# Nanobody design against an IrrE N-terminal-like domain

The starting design is a 117-residue nanobody that sits across strands and neighboring loops of a bacterial IrrE N-terminal-like domain-containing protein. All structures and binding effects here come from computation, and none has been checked by experiment.

Target: MIAANYTYAREMARKILKKHKINEVPTNLQVICESLGLEYVELDDPDELDGMILELDGTRVAMLNKAKPFVRARFTLAHELGHIFLNHDKREFYDAEVAREYGEDMPENAKPPKEQEADAFASELLIPVEQLKKYQSDLKNPDKLAGIFQVSKPAMTIAIANFFGSARNFR

Starting nanobody: QVQLVESGGGLVQPGGSLRLSCAASRSLSRFLIVGWYRQAPGKERESVASHVTDSYIKYADSVKGRFTISRDNAKNTVYLQMNSLKPEDTAVYYCTTFKAKTGEESWGQGTQVTVSS

Predicted starting complex, target first:
Amino acid sequence: MIAANYTYAREMARKILKKHKINEVPTNLQVICESLGLEYVELDDPDELDGMILELDGTRVAMLNKAKPFVRARFTLAHELGHIFLNHDKREFYDAEVAREYGEDMPENAKPPKEQEADAFASELLIPVEQLKKYQSDLKNPDKLAGIFQVSKPAMTIAIANFFGSARNFR
Amino acid sequence: QVQLVESGGGLVQPGGSLRLSCAASRSLSRFLIVGWYRQAPGKERESVASHVTDSYIKYADSVKGRFTISRDNAKNTVYLQMNSLKPEDTAVYYCTTFKAKTGEESWGQGTQVTVSS
Repeated sequence: MIAANYTYAREMARKILKKHKINEVPTNLQVICESLGLEYVELDDPDELDGMILELDGTRVAMLNKAKPFVRARFTLAHELGHIFLNHDKREFYDAEVAREYGEDMPENAKPPKEQEADAFASELLIPVEQLKKYQSDLKNPDKLAGIFQVSKPAMTIAIANFFGSARNFR
Repeated sequence: QVQLVESGGGLVQPGGSLRLSCAASRSLSRFLIVGWYRQAPGKERESVASHVTDSYIKYADSVKGRFTISRDNAKNTVYLQMNSLKPEDTAVYYCTTFKAKTGEESWGQGTQVTVSS
């Protein structure tokens, strides 16, 4: 059975956060993008993608589209970083088309394993377990935590569920 | 779908200057990248300059310091200022645009630049 390697994806996200000494929330994606040699660019175009990483003809940029919902654009960019750090075989020119094809509205278990890994990477990057431990008294308040971490409520809810699942499996 | 019309080419002596213009039929702000390519006879087409934002502009090594791309969104025009021209700059120059959401590239018909004594 070919399944997503969630442990590897989350561990890679934690490694990247530690490497860049990112100890605050919301996670600073610009520092991570620049570490890859990507120019961090803000876009303001309702007819463009939420976020993307483009390497084409010597152009190397990471883009966040402020014409789109901010938390959605952040997750999309973190997801594309996941493909890079997890060494997924994708062309950057069409990264956004691939992401749309797999759909953020698609149930997670219906996505290809590499998309599930990129989602797990993005969730851990934006909602680090070490930061979530610091907010344990607020775990019943996903709306509050979503605001603190600057992620969507569904993303926070999934992260909290995964946090409890990991704790249960300790024994 | 966007129409691009280049102008400003011509014959110039080595060391001279030319300013290429590219008029777009739609707002340039809707395109992620605008740029210039060139193709000399018998050679492959090559990127000359690419503009993503004012803080990210990329030039071919052979033209750095001599060529400057700029974008005037108010006039829907992109420019290529070419200074210190050399015979090896002789080519047809094409204006290009790229929209990341669709992967669509658009190209103008080209303008001839000839640098000769």

Numbering is sequential along each chain, not an antibody scheme. Binder Leu32 (CDR1) and Tyr56 (CDR2) rest on the target's strands, while framework Tyr37 hydrogen-bonds to target Asp57. In CDR3, Phe98 touches target Leu54, Leu56 and Phe93, and residues 99–101 follow the target loop at Asp47–Leu49. Each round modifies the incumbent, the best design so far.

## Round 1: Val52Met

Binder Val52, in CDR2, grazes target Thr59. With methionine, predicted binding is essentially unchanged, and the incumbent stays. Met52 reaches target Met63, and binder Tyr56 adds contact with target Leu56, without evident benefit.

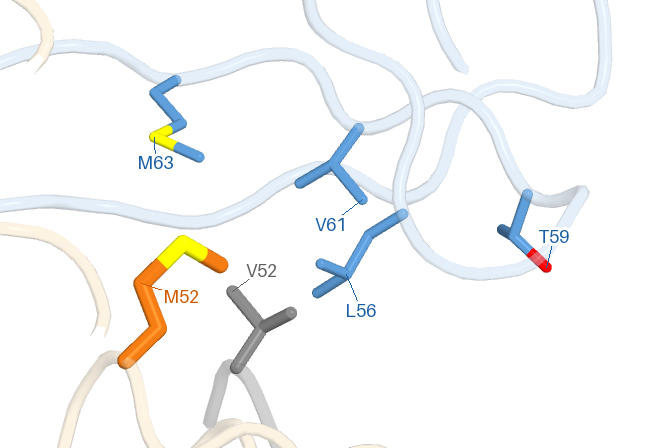
Val52Met near target Leu56, Thr59, Val61 and Met63, with the old side chain gray, the new one orange and target residues blue. In every panel, a dashed line is a polar contact in that particular model; the text follows the consensus of the predictions, so the two can differ.

## Round 2: Lys99Tyr and Lys101Tyr

In CDR3, binder Lys99 hydrogen-bonds to the backbone of target Asp47. Lys101 makes a backbone hydrogen bond to target Glu48 and lies against Leu49, near the like-charged Lys68. The double substitution is predicted to bind far more weakly and yields no reliable pose. Removing both positive charges beside an acidic loop may be responsible.

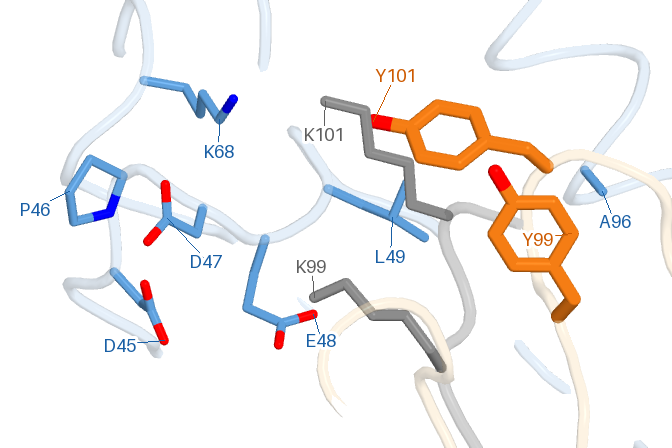
Lys99Tyr and Lys101Tyr near target Asp47, Glu48, Leu49 and Lys68.

## Round 3: Leu32Phe

Binder Leu32 nestles against the target's strand residues Met52 and Met63. Phenylalanine is predicted to weaken binding, and the variant cannot be placed with confidence. A rigid ring may fit this patch less well than leucine.

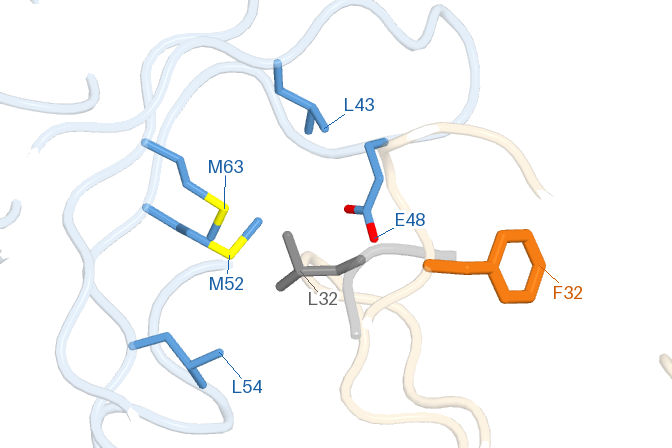
Leu32Phe, overlaid on the earlier pose, near target Leu43, Met52 and Met63.

## Round 4: Val52Thr

Threonine replaces binder Val52, which just reaches target Thr59. This variant is predicted to bind more weakly. The pose shifts, with Thr52 skimming target Thr59 and Val61, and binder Leu32 meeting that valine too. Since methionine is tolerated, a hydroxyl may be unwelcome on this largely nonpolar surface.

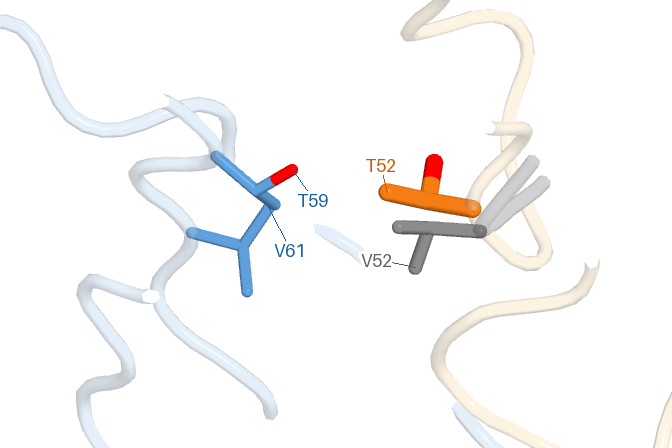
Val52Thr beside target Thr59 and Val61.

## Round 5: Ser50Asn and Thr53His

These CDR2 residues make only glancing contacts, Ser50 with target Thr59 and Thr53 with target Val41. The pair is predicted to strengthen binding and is carried forward. In a shifted pose, Asn50 meets target Leu56, while His53 lies against target Leu43 and Asp44, hydrogen-bonding to the latter's backbone. Binder Ser47 and Lys58 also reach target Asp57. The larger side chains probably fill space at the interface, though their contributions cannot be separated.

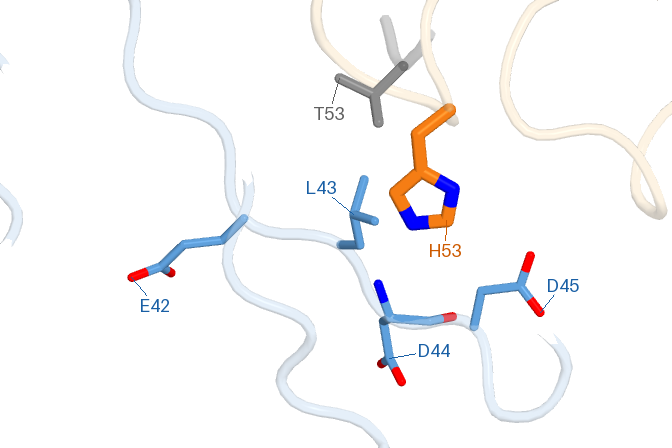
Thr53His near target Glu42, Leu43, Asp44 and Asp45, with the old binder overlaid on the new pose.

## Round 6: Asn50Ser and Lys99Arg

Binder Asn50 contacts target Leu56, and Lys99 now holds target Asp47 by both a salt bridge and a backbone hydrogen bond. Weaker binding is predicted for this combination. Ser50 has no lasting contact. Arg99 keeps the hydrogen bond, but both it and binder Lys101 lose their salt bridges to Asp47. Either substitution could be at fault.

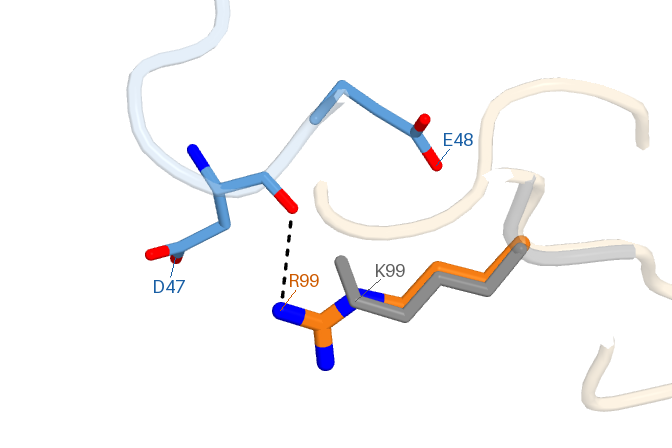
Lys99Arg beside target Asp47 and Glu48.

## Round 7: Leu32Tyr

In the incumbent, binder Leu32 sits among target Leu43, Met52 and Met63. Tyrosine is predicted to weaken binding. It finds no stable contact, and as the pose shifts, binder His53 and Lys58 lose hydrogen bonds. Together with phenylalanine, this suggests that the patch accommodates aromatic rings poorly.

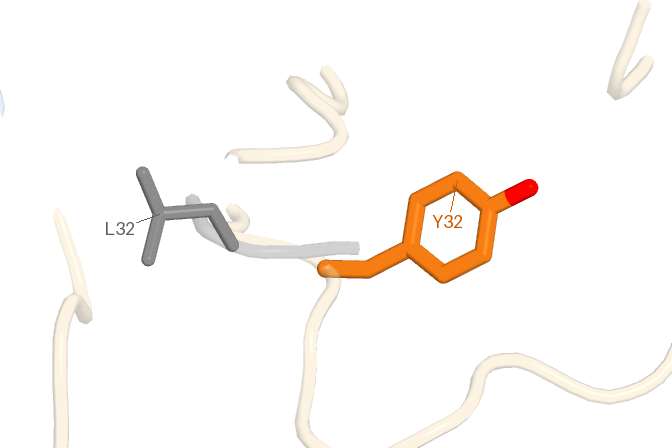
Leu32Tyr, with the old binder overlaid on the new pose and no target residue near enough to draw.

## Round 8: Ser55Tyr and Thr102Val

Binder Ser55 (CDR2) brushes target Val41 and Glu42, while Thr102 (CDR3) has no consistent partner. The resulting design is predicted to bind much more weakly. Tyr55 packs against both strand residues and hydrogen-bonds to the Glu42 backbone, while Val102 remains unengaged. However, the pose moves, breaking the contact of binder Leu32 with target Leu43, that of binder Val52 with target Met63, and the His53 hydrogen bond. These losses may outweigh the local gain.

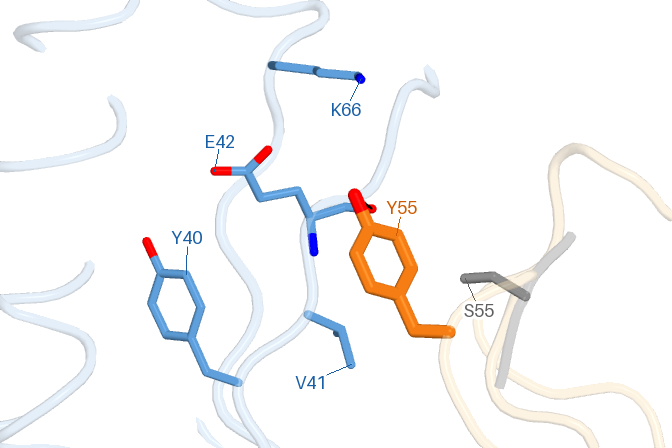
Ser55Tyr near target Tyr40, Val41, Glu42 and Lys66.

## Round 9: Leu32Asp and Tyr56Gly

Binder Leu32 occupies the target's Leu43–Met52–Met63 patch, and binder Tyr56 covers target Glu39 and Val41. Changing both is predicted to weaken binding severely, and no dependable pose emerges. Placing a charge on a hydrophobic patch and deleting a packing ring are both plausible causes.

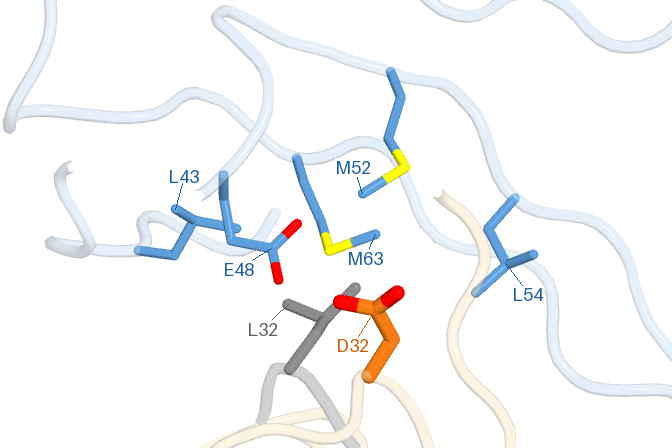
Leu32Asp near target Leu43, Glu48, Met52 and Met63.

## Round 10: Tyr59Ser

Binder Tyr59, in CDR2, makes marginal contact with target Asp57. The serine variant is predicted to bind more weakly. Ser59 has no persistent partner, and framework Ser47 also loses touch with Asp57. The ring may support neighboring binder residues.

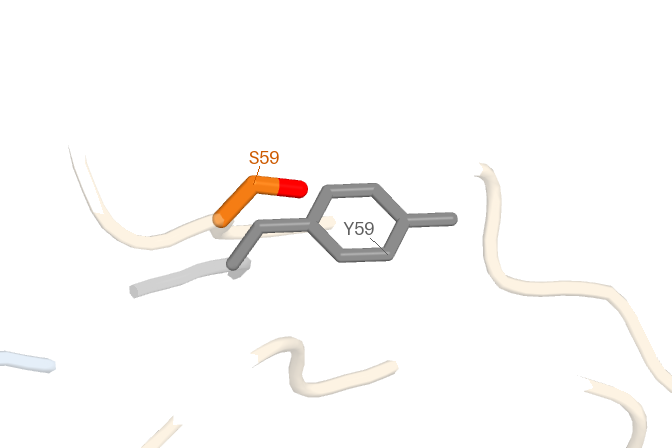
Tyr59Ser, with no target residue near enough to draw.

## Round 11: Lys58Ser

Binder Lys58, in CDR2, leans on target Asp57 and hydrogen-bonds to target Thr59. Serine is predicted to strengthen binding, making this the new incumbent. Binder Ser58, Ser47 and Asn50 all now hydrogen-bond to Asp57, and His53 trades the target's Asp44 backbone for Asp45. The shorter side chain probably lets neutral donors gather around the Asp57 carboxylate.

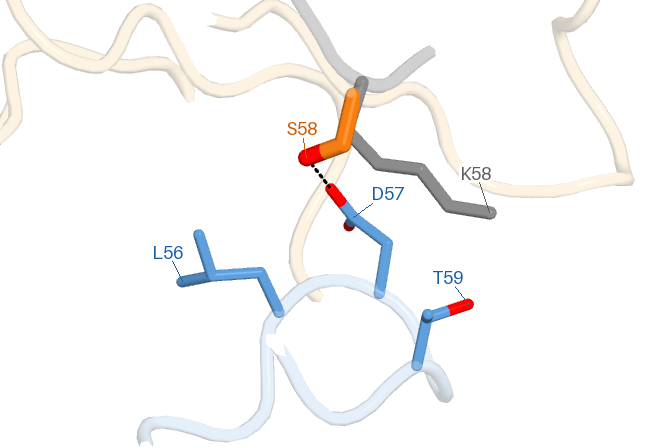
Lys58Ser near target Leu56, Asp57 and Thr59.

## Round 12: Ser55Val and Phe98Tyr

Binder Ser55 now hydrogen-bonds to the backbone of target Glu42, and Phe98 only skims target Leu54. The variant is predicted to bind more tightly, so both substitutions are kept. Val55 gives up the hydrogen bond and lightly touches target Val41, Glu42 and Leu43. Tyr98 still skims Leu54, and binder Tyr56 gains contact with target Leu56. These modest differences do not clearly explain the result.

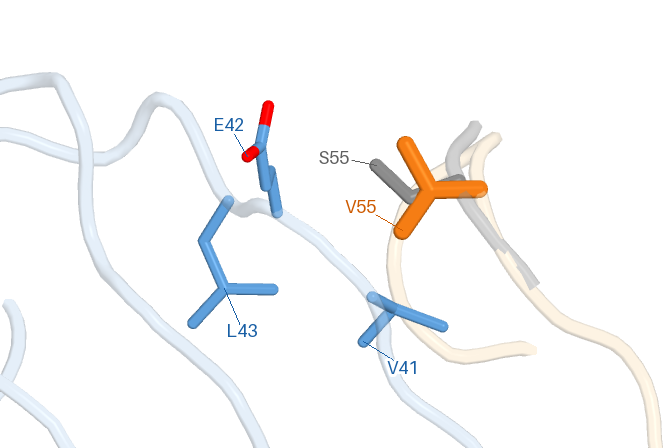
Ser55Val beside target Val41, Glu42 and Leu43.

## Round 13: Tyr56Gln

Binder Tyr56 spans target Glu39, Val41, Leu56 and Val61. Glutamine is predicted to weaken binding sharply. Gln56 contacts only target Glu39 and Thr59, and the shifted pose separates binder Val52 from target Met63 and binder His53 from target Asp45. A flexible amide apparently cannot replace the ring's broad hydrophobic face.

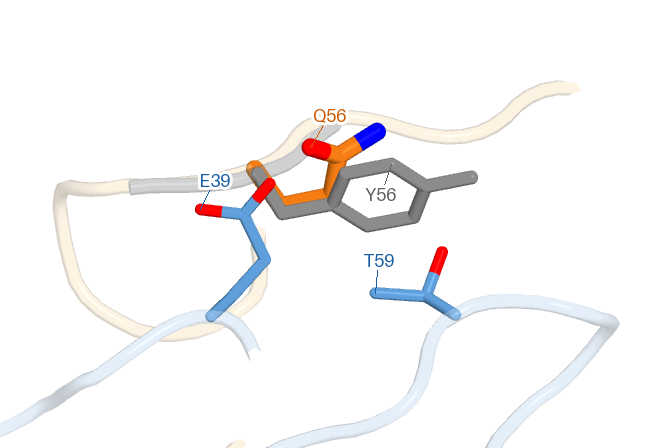
Tyr56Gln near target Glu39 and Thr59, with the old binder overlaid on the new pose.

## Round 14: Val52Ile and Val55Thr

Binder Val52 rests on target Met63, and Val55 lightly touches target Val41–Leu43. Far weaker binding is predicted for the pair. Ile52 only grazes target Thr59, Val61 and Met63, and Thr55 only Val41. Binder Ser47 and Asn50 lose their hydrogen bonds to target Asp57, suggesting that small changes in CDR2 can disturb that network.

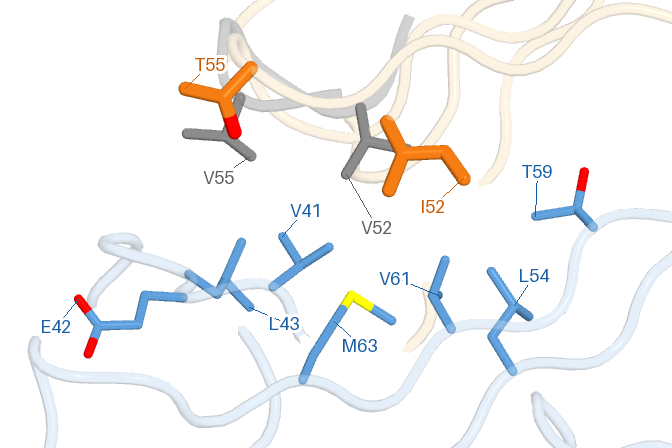
Val52Ile and Val55Thr near target Val41, Leu43, Thr59, Val61 and Met63.

## Round 15: Gly103Gln

Binder Gly103, in CDR3, barely reaches the target's helical Glu97. With glutamine, the design is predicted to bind about as tightly, and the incumbent stands. Gln103 meets target Tyr94, a contact that seems to add little.

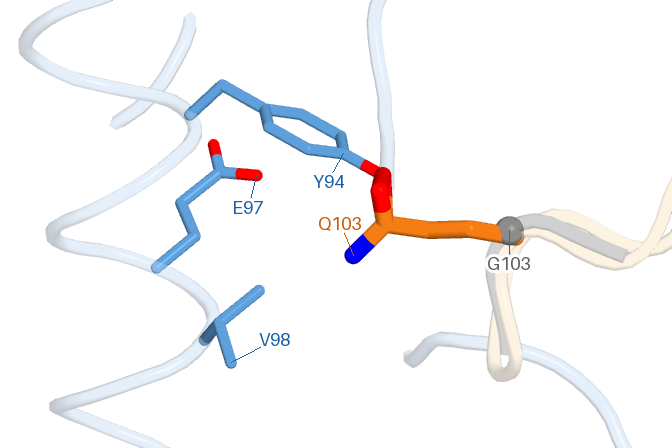
Gly103Gln near target Tyr94, Glu97 and Val98.

## The resulting design

The best design comes from round 12 and carries Ser50Asn, Thr53His, Ser55Val, Lys58Ser and Phe98Tyr. It is predicted to bind far more tightly than the start, with a confidently modeled interface.

Final nanobody: QVQLVESGGGLVQPGGSLRLSCAASRSLSRFLIVGWYRQAPGKERESVANHVHDVYISYADSVKGRFTISRDNAKNTVYLQMNSLKPEDTAVYYCTTYKAKTGEESWGQGTQVTVSS

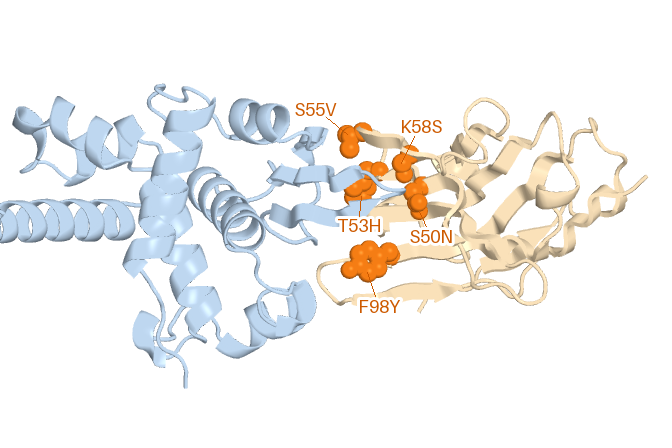
The final complex, with the target pale blue, the binder pale orange and the side chains that differ from the start as orange spheres.

## What this target wants

The predictions favor hydrophobic packing on the target's strands: binder Leu32 against target Leu43, Met52 and Met63, binder Val52 against Met63, and the ring of binder Tyr56 across target Val41, Leu56 and Val61.

At the acidic loops, they favor small neutral donors at binder positions 47, 50 and 58 around target Asp57, histidine at 53 beside target Asp45, and lysines at 99 and 101 against target Asp47. The backbone of binder residues 100–101 holds target Glu48.

They disfavor aromatic rings at binder position 32, threonine at 52, glutamine at 56, serine at 59 and replacing both CDR3 lysines with tyrosine. A new contact is unlikely to help if it displaces those already in place.